The starting design was a helical minibinder of 82 residues, set against a MIP18 family-like domain-containing protein from the Parcubacteria group.

Target sequence: MPTPTKPEIIEALKTVVDPEIHADVYTLGLIYEIKVGDEGIDVLMTLTTPYCPYGNEIVGKVEQVLKKFGTEVRVNLTFEPEWKPSEDTRIALGLSPEDEETIEKRREGK

Starting binder sequence: SSVSEREIRRLVRKYPHLGLRFRLRKRAERLPGALEESFRHFLAHMDAMGVSEEDRRLLIAIFLDPVANRKYARLWWREVYQ

Predicted structure:
């Protein structure tokens, strides 16, 4: 099996969905680091909280989808730094106050 | 709800990892069945965090009241997340 490219790995990760949030682990910013080489794939990732009841399921699915490339897969979990969504992800998921104040600022900019 | 803003602020700071769940409740209000699912996830998180029995009662009351829920989520965003 040829060594997967980083874009191919990212596409696979986008199929792994957080069952609470219903968004994929890559879009959520849960993937901190991807290393790929002839020795396999190393992923450093986090969860939305250290107390996530679904953490084992999510990590296991990441491992499962990446093993399809036919190489070694090592998934390591960290909570440093603490997870925070990007601004775009925050808005798209309703994770920030989207209120009249924010809408008014956009209208005033027109 | 009878839970004061001072109590909401105390709980927001004591349980910083719950704030996301209060924010997600607002999103769930728009989808059939999603509010019950969101509540189940919320309960599971409180169990995993070992939330005290007294605080659990307050947090449930806040979660179930849409007005209090949004206040909790807003305070969390401003004071913990930022």
């Amino acid at each position: 099996m040829p060594t997967p490219t980083k874009p191919e790995i990212i596409e696979a990760l986008k199929t792994v969905v957080d069952p609470e949030i219903h968004a994929d682990v890559y879009t959520l910013g849960l993937i901190y680091e991807i290393k790929v080489g002839d020795e396999g794939i190393d992923v450093l990732m986090t969860l939305t909280t250290p107390y996530c009841p679904y953490g084992n399921e999510i990590v296991g699915k990441v491992e499962q989808v990446l093993k399809k490339f036919g190489t070694e897969v090592r998934v390591n979990l960290t909570f440093e730094p603490e997870w925070k969504p990007s601004e775009d992800t925050r808005i798209a998921l309703g994770l920030s106050p989207e209120d009249e104040e924010t809408i008014e600022k956009r209208r005033e900019g027109k | 709800s009878s839970v004061s803003e001072r109590e909401i602020r105390r709980l927001v700071r004591k349980y910083p990892h719950l704030g996301l769940r209060f924010r997600l409740r607002k999103r769930a209000e728009r989808l059939p069945g999603a509010l019950e699912e969101s509540f189940r996830h919320f309960l599971a998180h409180m169990d995993a965090m070992g939330v005290s029995e007294e605080d659990r009662r307050l947090l449930i009351a806040i979660f179930l009241d849409p007005v209090a829920n949004r206040k909790y989520a807003r305070l969390w965003w401003r004071e913990v997340y930022q």

The binder lay mainly across the target's loops. On its helix 2, Arg21 formed a salt bridge with target Glu20 and a hydrogen bond to target Thr48, while Arg27 bonded to the backbone of target Ile21. From helix 3, His41 and His45 also engaged target Glu20, and from helix 5, Trp77 rested on target Arg90 and Leu95 to Pro97. All structures and outcomes here were predicted by computation, and none was tested experimentally. Each candidate was made from, and compared with, the best design so far, called the baseline.

## Candidate 1

Predicted affinity after mutating Arg21 to Lys, Arg23 to Phe and Arg27 to Trp was greatly reduced. Lys21 kept the salt bridge to target Glu20 but missed target Thr48, and Trp27 gave up the backbone bond to target Ile21. New packing by Phe23 and Trp27 apparently could not replace these hydrogen bonds.

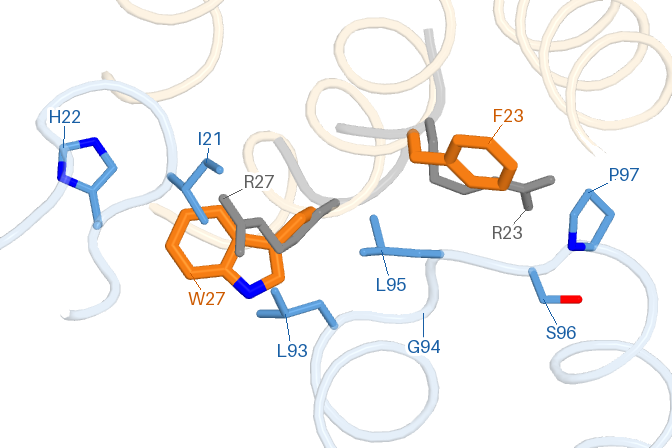
Binder Arg23 to Phe and Arg27 to Trp near target Ile21, His22 and Leu93 to Pro97, with old side chains gray, new ones orange and target residues blue. Dashes in these pictures mark polar contacts in a single prediction; the description keeps to bonds found in a majority of the models.

## Candidate 2

Here Arg21 to Ala and Trp77 to Pro were examined. Predicted binding was sharply diminished, and no reliable placement emerged. Alanine could not reach target Glu20 or Thr48, while proline removed the broad ring against target Pro97 and may have distorted helix 5.

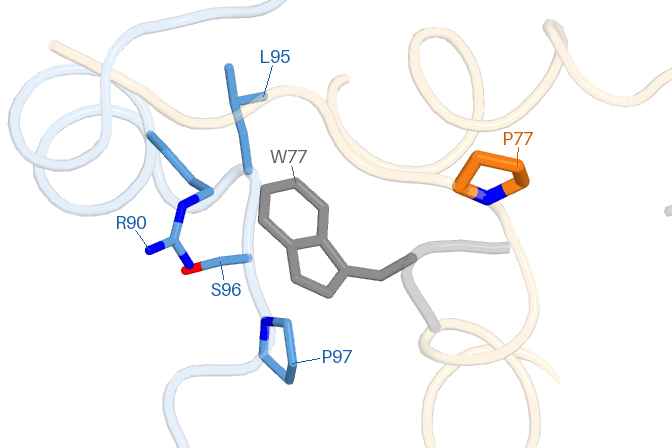
Binder Trp77 to Pro, laid onto the earlier design's pose, near target Arg90 and Leu95 to Pro97.

## Candidate 3

Bearing His17 to Asn, Arg21 to Lys and Arg27 to Lys, the binder was predicted to bind far less strongly. Its position was uncertain. His17 had packed on target Thr49 to Tyr51. Both lysines preserved charge, hinting that arginine's branched hydrogen-bonding group mattered, though Asn17 could share the blame.

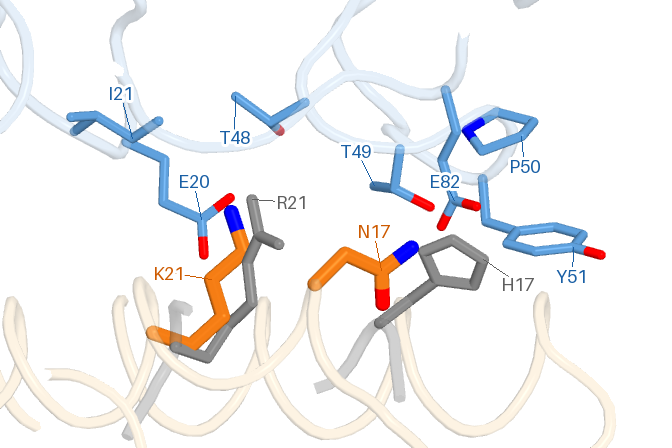
Binder His17 to Asn and Arg21 to Lys near target Glu20 and Thr48 to Tyr51.

## Candidate 4

After Arg23 to Gln, Leu24 to Glu and Glu37 to Tyr, modelled affinity fell steeply. No dependable complex was obtained. Glu24 probably put an acid beside target Glu20, where leucine had packed, and Tyr37 replaced the hydrogen-bond partner of target His22.

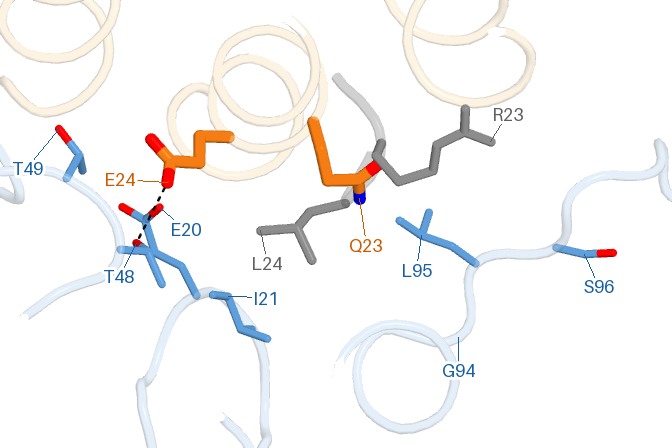
Binder Arg23 to Gln and Leu24 to Glu near target Glu20, Ile21 and Leu95.

## Candidate 5

The next candidate combined Arg21 to Lys, His45 to Ile and Tyr81 to Gln. Predicted binding was much diminished, again without a trustworthy structure. Isoleucine could not reproduce the His45 hydrogen bond to target Glu20, and glutamine lacked the ring that had lain on target Lys84 and Pro85.

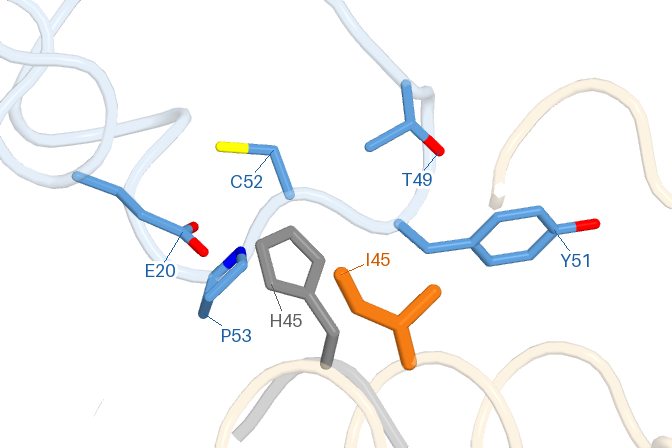
Binder His45 to Ile near target Glu20 and Pro53.

## Candidate 6

With Lys26 to Glu, Leu31 to Arg and Val67 to Glu, the binder was expected to bind more strongly, and this became the baseline. None of the old residues had held the target steadily. Glu26 now grazed target Pro97, Arg31 brushed target His22, and Glu67 stayed free. Binder Leu24 gained packing on target Ile21, but such modest changes left the improvement largely unexplained.

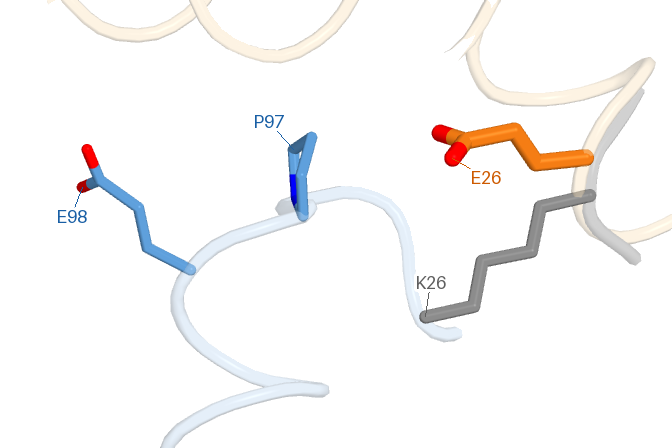
Binder Lys26 to Glu near target Pro97 and Glu98.

## Candidate 7

Predicted affinity after the loop mutations Met49 to Ser and Gln82 to Lys was reduced. Ser49 still met target Tyr51, presumably with less nonpolar surface. Lys82 lost a faint contact with target Lys84, which may have repelled it.

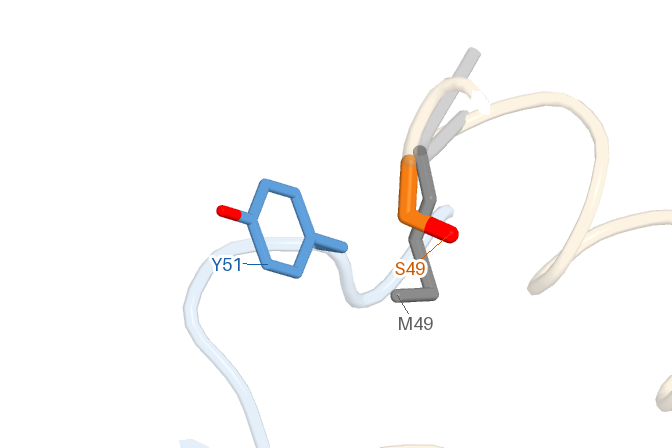
Binder Met49 to Ser beside target Tyr51.

## Candidate 8

Arg21 to Glu and Arg78 to Phe were examined together, and computed binding was greatly weakened. Phe78 gained packing on target Pro97 and Glu98. Glu21, however, lost the bond to target Thr48 and faced target Glu20 with a like charge. Turning a salt bridge into repulsion was the likelier cause.

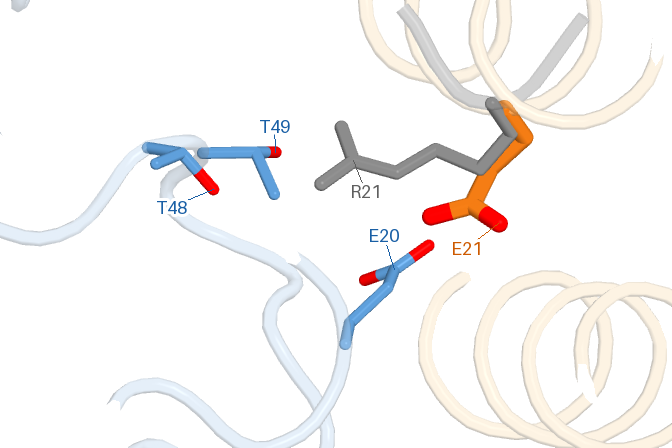
Binder Arg21 to Glu near target Glu20 and Thr48.

## Candidate 9

Bearing Arg23 to Leu, Phe63 to Trp and Ala68 to Leu, the binder was predicted to bind more strongly, and all three were carried forward. Leu23 kept the packing on target Ser96 and Pro97 while giving up arginine's links to target Gly94 and Glu100, which thus seemed dispensable. Trp63 and Leu68 made no steady target contact and may have acted through the binder's fold.

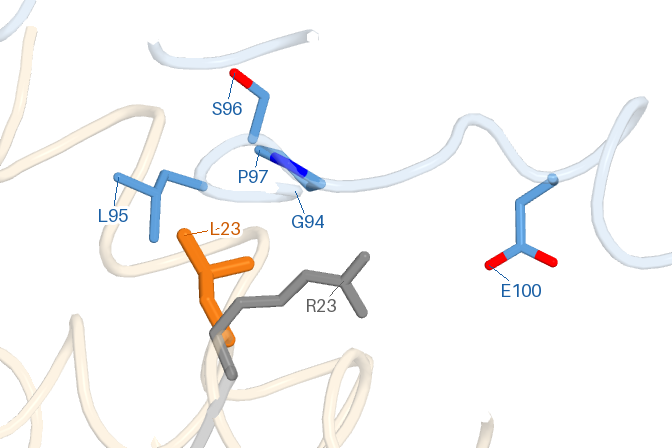
Binder Arg23 to Leu near target Gly94 to Pro97 and Glu100.

## Candidate 10

Modelled affinity after Leu24 to Tyr, Arg27 to Gln and Arg74 to Lys was much lower. Tyr24 preserved the packing on target Glu20 and Ile21. Arg27 had bridged the backbones of target Ile21 and Leu93, whereas the shorter Gln27 reached only target Gly94. Lys74 also lost a backbone bond, to target Glu98.

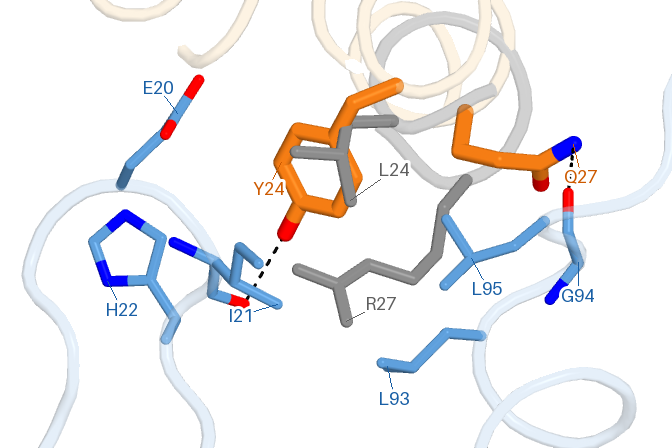
Binder Arg27 to Gln and Leu24 to Tyr near target Glu20, Ile21, Leu93 and Gly94.

## Candidate 11

Here His41 to Arg, His45 to Phe and Tyr81 to Phe were examined. Predicted binding was severely diminished. All three still packed on the target, Phe45 extensively, but their respective hydrogen bonds to target Tyr54, Glu20 and Lys84 disappeared. So did the bond from binder Glu37 to target His22. Added packing seemed a poor exchange.

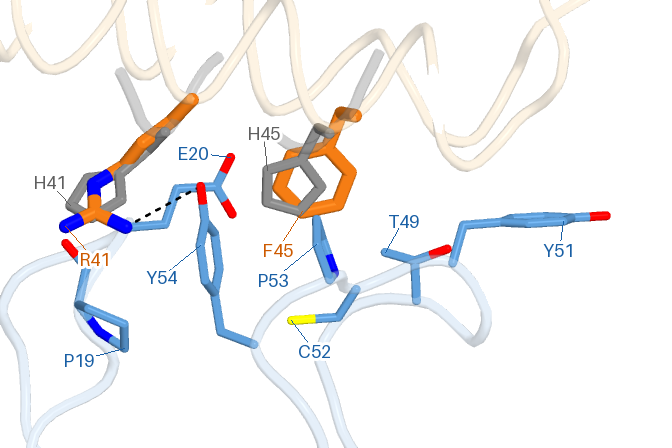
Binder His45 to Phe and His41 to Arg near target Pro19, Glu20, Pro53 and Tyr54.

## Candidate 12

Carrying Gly50 to Pro and Trp77 to Tyr, the binder was expected to bind more strongly, giving a new baseline. Tyr77 stayed on target Ser96 and Pro97 and added a hydrogen bond to target Glu87, a good use of its hydroxyl. Pro50 only skimmed target Tyr51 but may have stiffened its own loop. Binder Glu67 now paired with target Arg107, while binder His45 lost its bond to target Glu20.

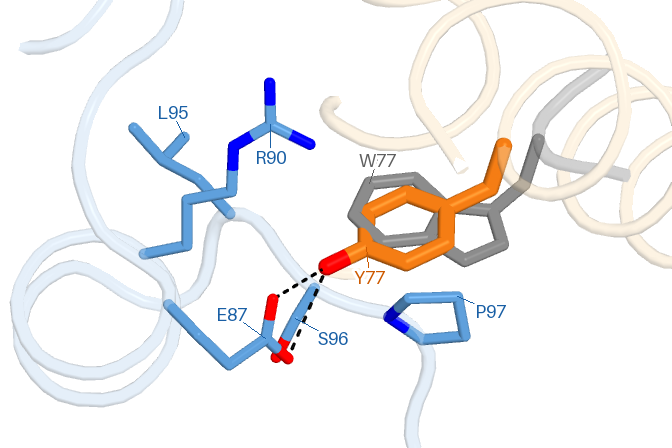
Binder Trp77 to Tyr near target Glu87, Arg90, Ser96 and Pro97.

## Candidate 13

Predicted affinity after Leu24 to Ile and Glu26 to Tyr declined. Ile24 kept target Glu20 but lost target Ile21, perhaps because it branches nearer the backbone. Tyr26 settled on target Pro97, where glutamate had made only glancing contact, and binder Arg30 lost its salt bridge to target Glu98.

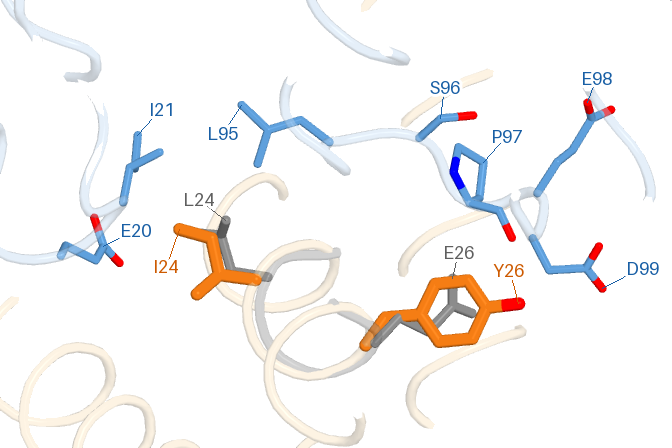
Binder Glu26 to Tyr and Leu24 to Ile near target Glu20, Ile21, Pro97 and Glu98.

## Candidate 14

This candidate introduced Leu20 to Val, Glu29 to Arg and Arg30 to Lys. Computed binding was diminished. The smaller Val20 scarcely reached target Trp83. Glu29 had formed salt bridges with target Arg106 and Arg107, and Arg30 with target Glu98; neither replacement held a steady contact. Reversing the charge opposite target arginines was probably unfavorable.

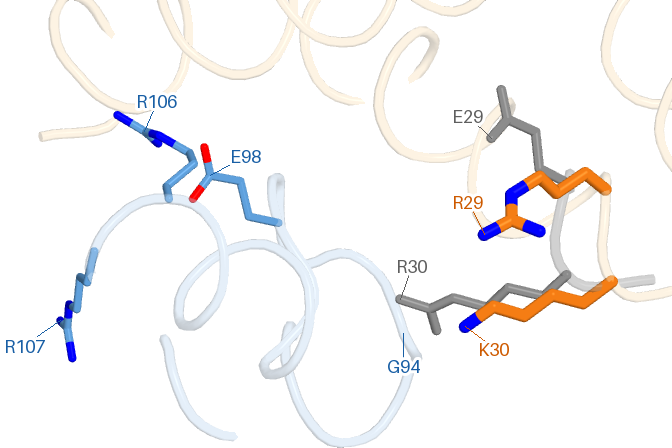
Binder Arg30 to Lys and Glu29 to Arg near target Glu98, Arg106 and Arg107.

## Candidate 15

Bearing Glu29 to Asn, Ala44 to Gly and Tyr77 to Phe, the binder was predicted to bind much less strongly. Neutral Asn29 lost the target arginines, and Gly44 lacked the methyl that had packed on target Pro53. Phe77 stayed on target Pro97 but had no hydroxyl for target Glu87. Any of these could have contributed.

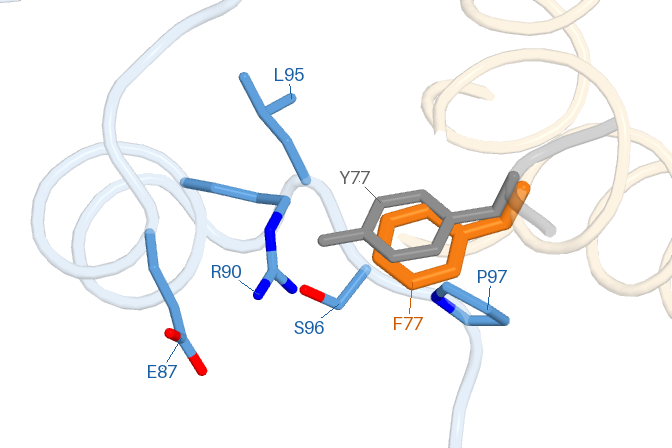
Binder Tyr77 to Phe near target Glu87, Arg90 and Pro97.

## Candidate 16

Modelled affinity after His41 to Arg and Tyr77 back to Trp dropped sharply. Arg41 bonded to target Tyr54 but not to the backbone of target Pro19, whereas histidine had held both. Trp77, like phenylalanine, missed target Glu87, supporting a role for the tyrosine hydroxyl without isolating it.

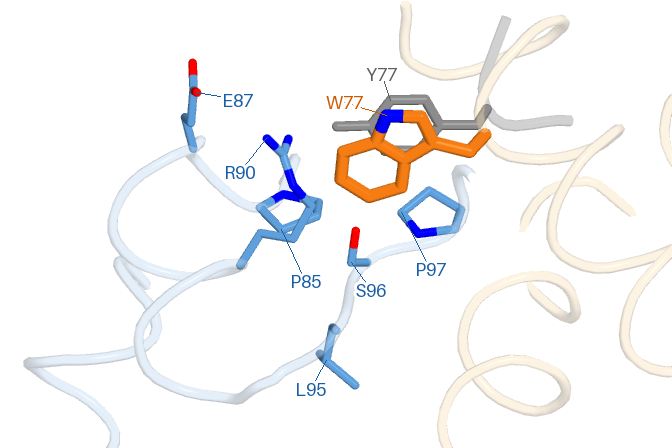
Binder Tyr77 to Trp near target Pro85, Glu87, Arg90 and Pro97.

## Candidate 17

Here Arg30 to His and His45 to Phe were examined. Predicted binding was essentially unaffected, and the baseline stood. His30 traded the salt bridge with target Glu98 for a hydrogen bond to target Arg106, and Phe45 extended its packing to target Thr49, Cys52 and Tyr54. Unless the effects cancelled, both were tolerated, suggesting that the loss in candidate 11 arose mainly at position 41 or 81.

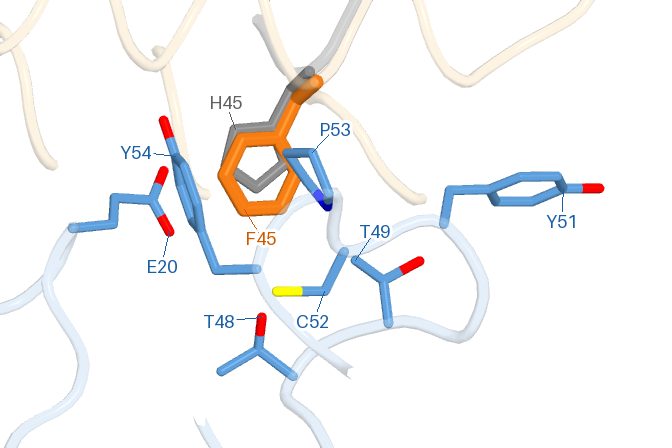
Binder His45 to Phe near target Glu20, Thr49 and Cys52 to Tyr54.

## Candidate 18

With Arg27 to Gln and His41 to Leu, the binder was expected to bind far less strongly. Gln27 bonded to the backbone of target Leu93 but released target Ile21. Leu41 touched target Glu20 yet could not hydrogen-bond to target Pro19 or Tyr54. The binder shifted, plausibly because both anchors had loosened.

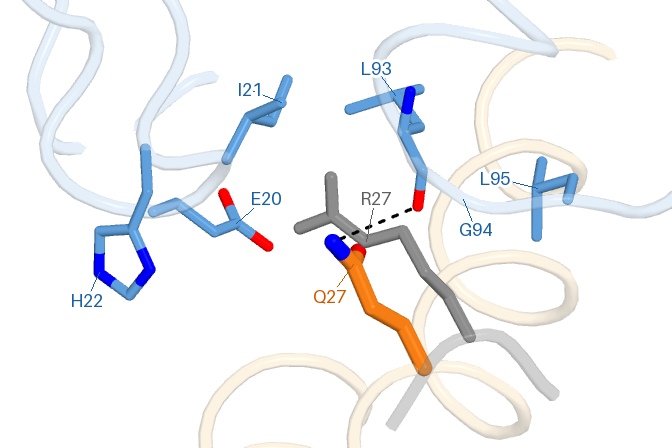
Binder Arg27 to Gln near target Ile21, Leu93 and Gly94.

## What the predictions favored

The best design was candidate 12, which also carried the mutations of candidates 6 and 9. Its interface was modelled confidently, and its predicted binding far exceeded that of the start.

Final binder sequence: SSVSEREIRRLVRKYPHLGLRFLLRERAERRPGALEESFRHFLAHMDAMPVSEEDRRLLIAIWLDPELNRKYARLWYREVYQ

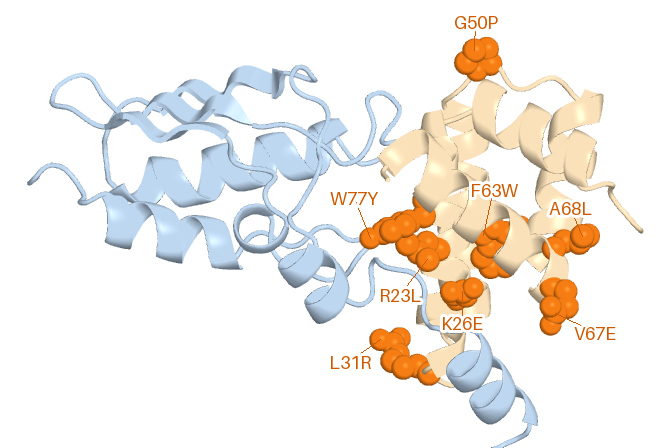
The final complex, with the target pale blue, the binder pale orange and side chains that differ from the start as orange spheres.

The predictions favored a polar core around the target's Pro19 to His22 loop: binder Arg21 for target Glu20 and Thr48, Arg27 for the backbones of target Ile21 and Leu93, and His41 for target Pro19 and Tyr54. Every candidate altering one of these fared far worse, although always alongside other mutations.

Around that core, they favored nonpolar binder side chains: Leu20 on target Trp83, Leu23 on target Pro97, Leu24 on target Ile21, Ala44 on target Pro53 and Met49 on target Tyr51. Binder position 77 seemed best served by tyrosine, reaching target Glu87, and positions 29 and 67 by acids facing target Arg107. Positions 30 and 45 appeared more permissive. The predictions argued against acids beside target Glu20, positive charge opposite target Arg106 and Arg107 at position 29, and exchanging the core's hydrogen bonds for bulk or for charge alone.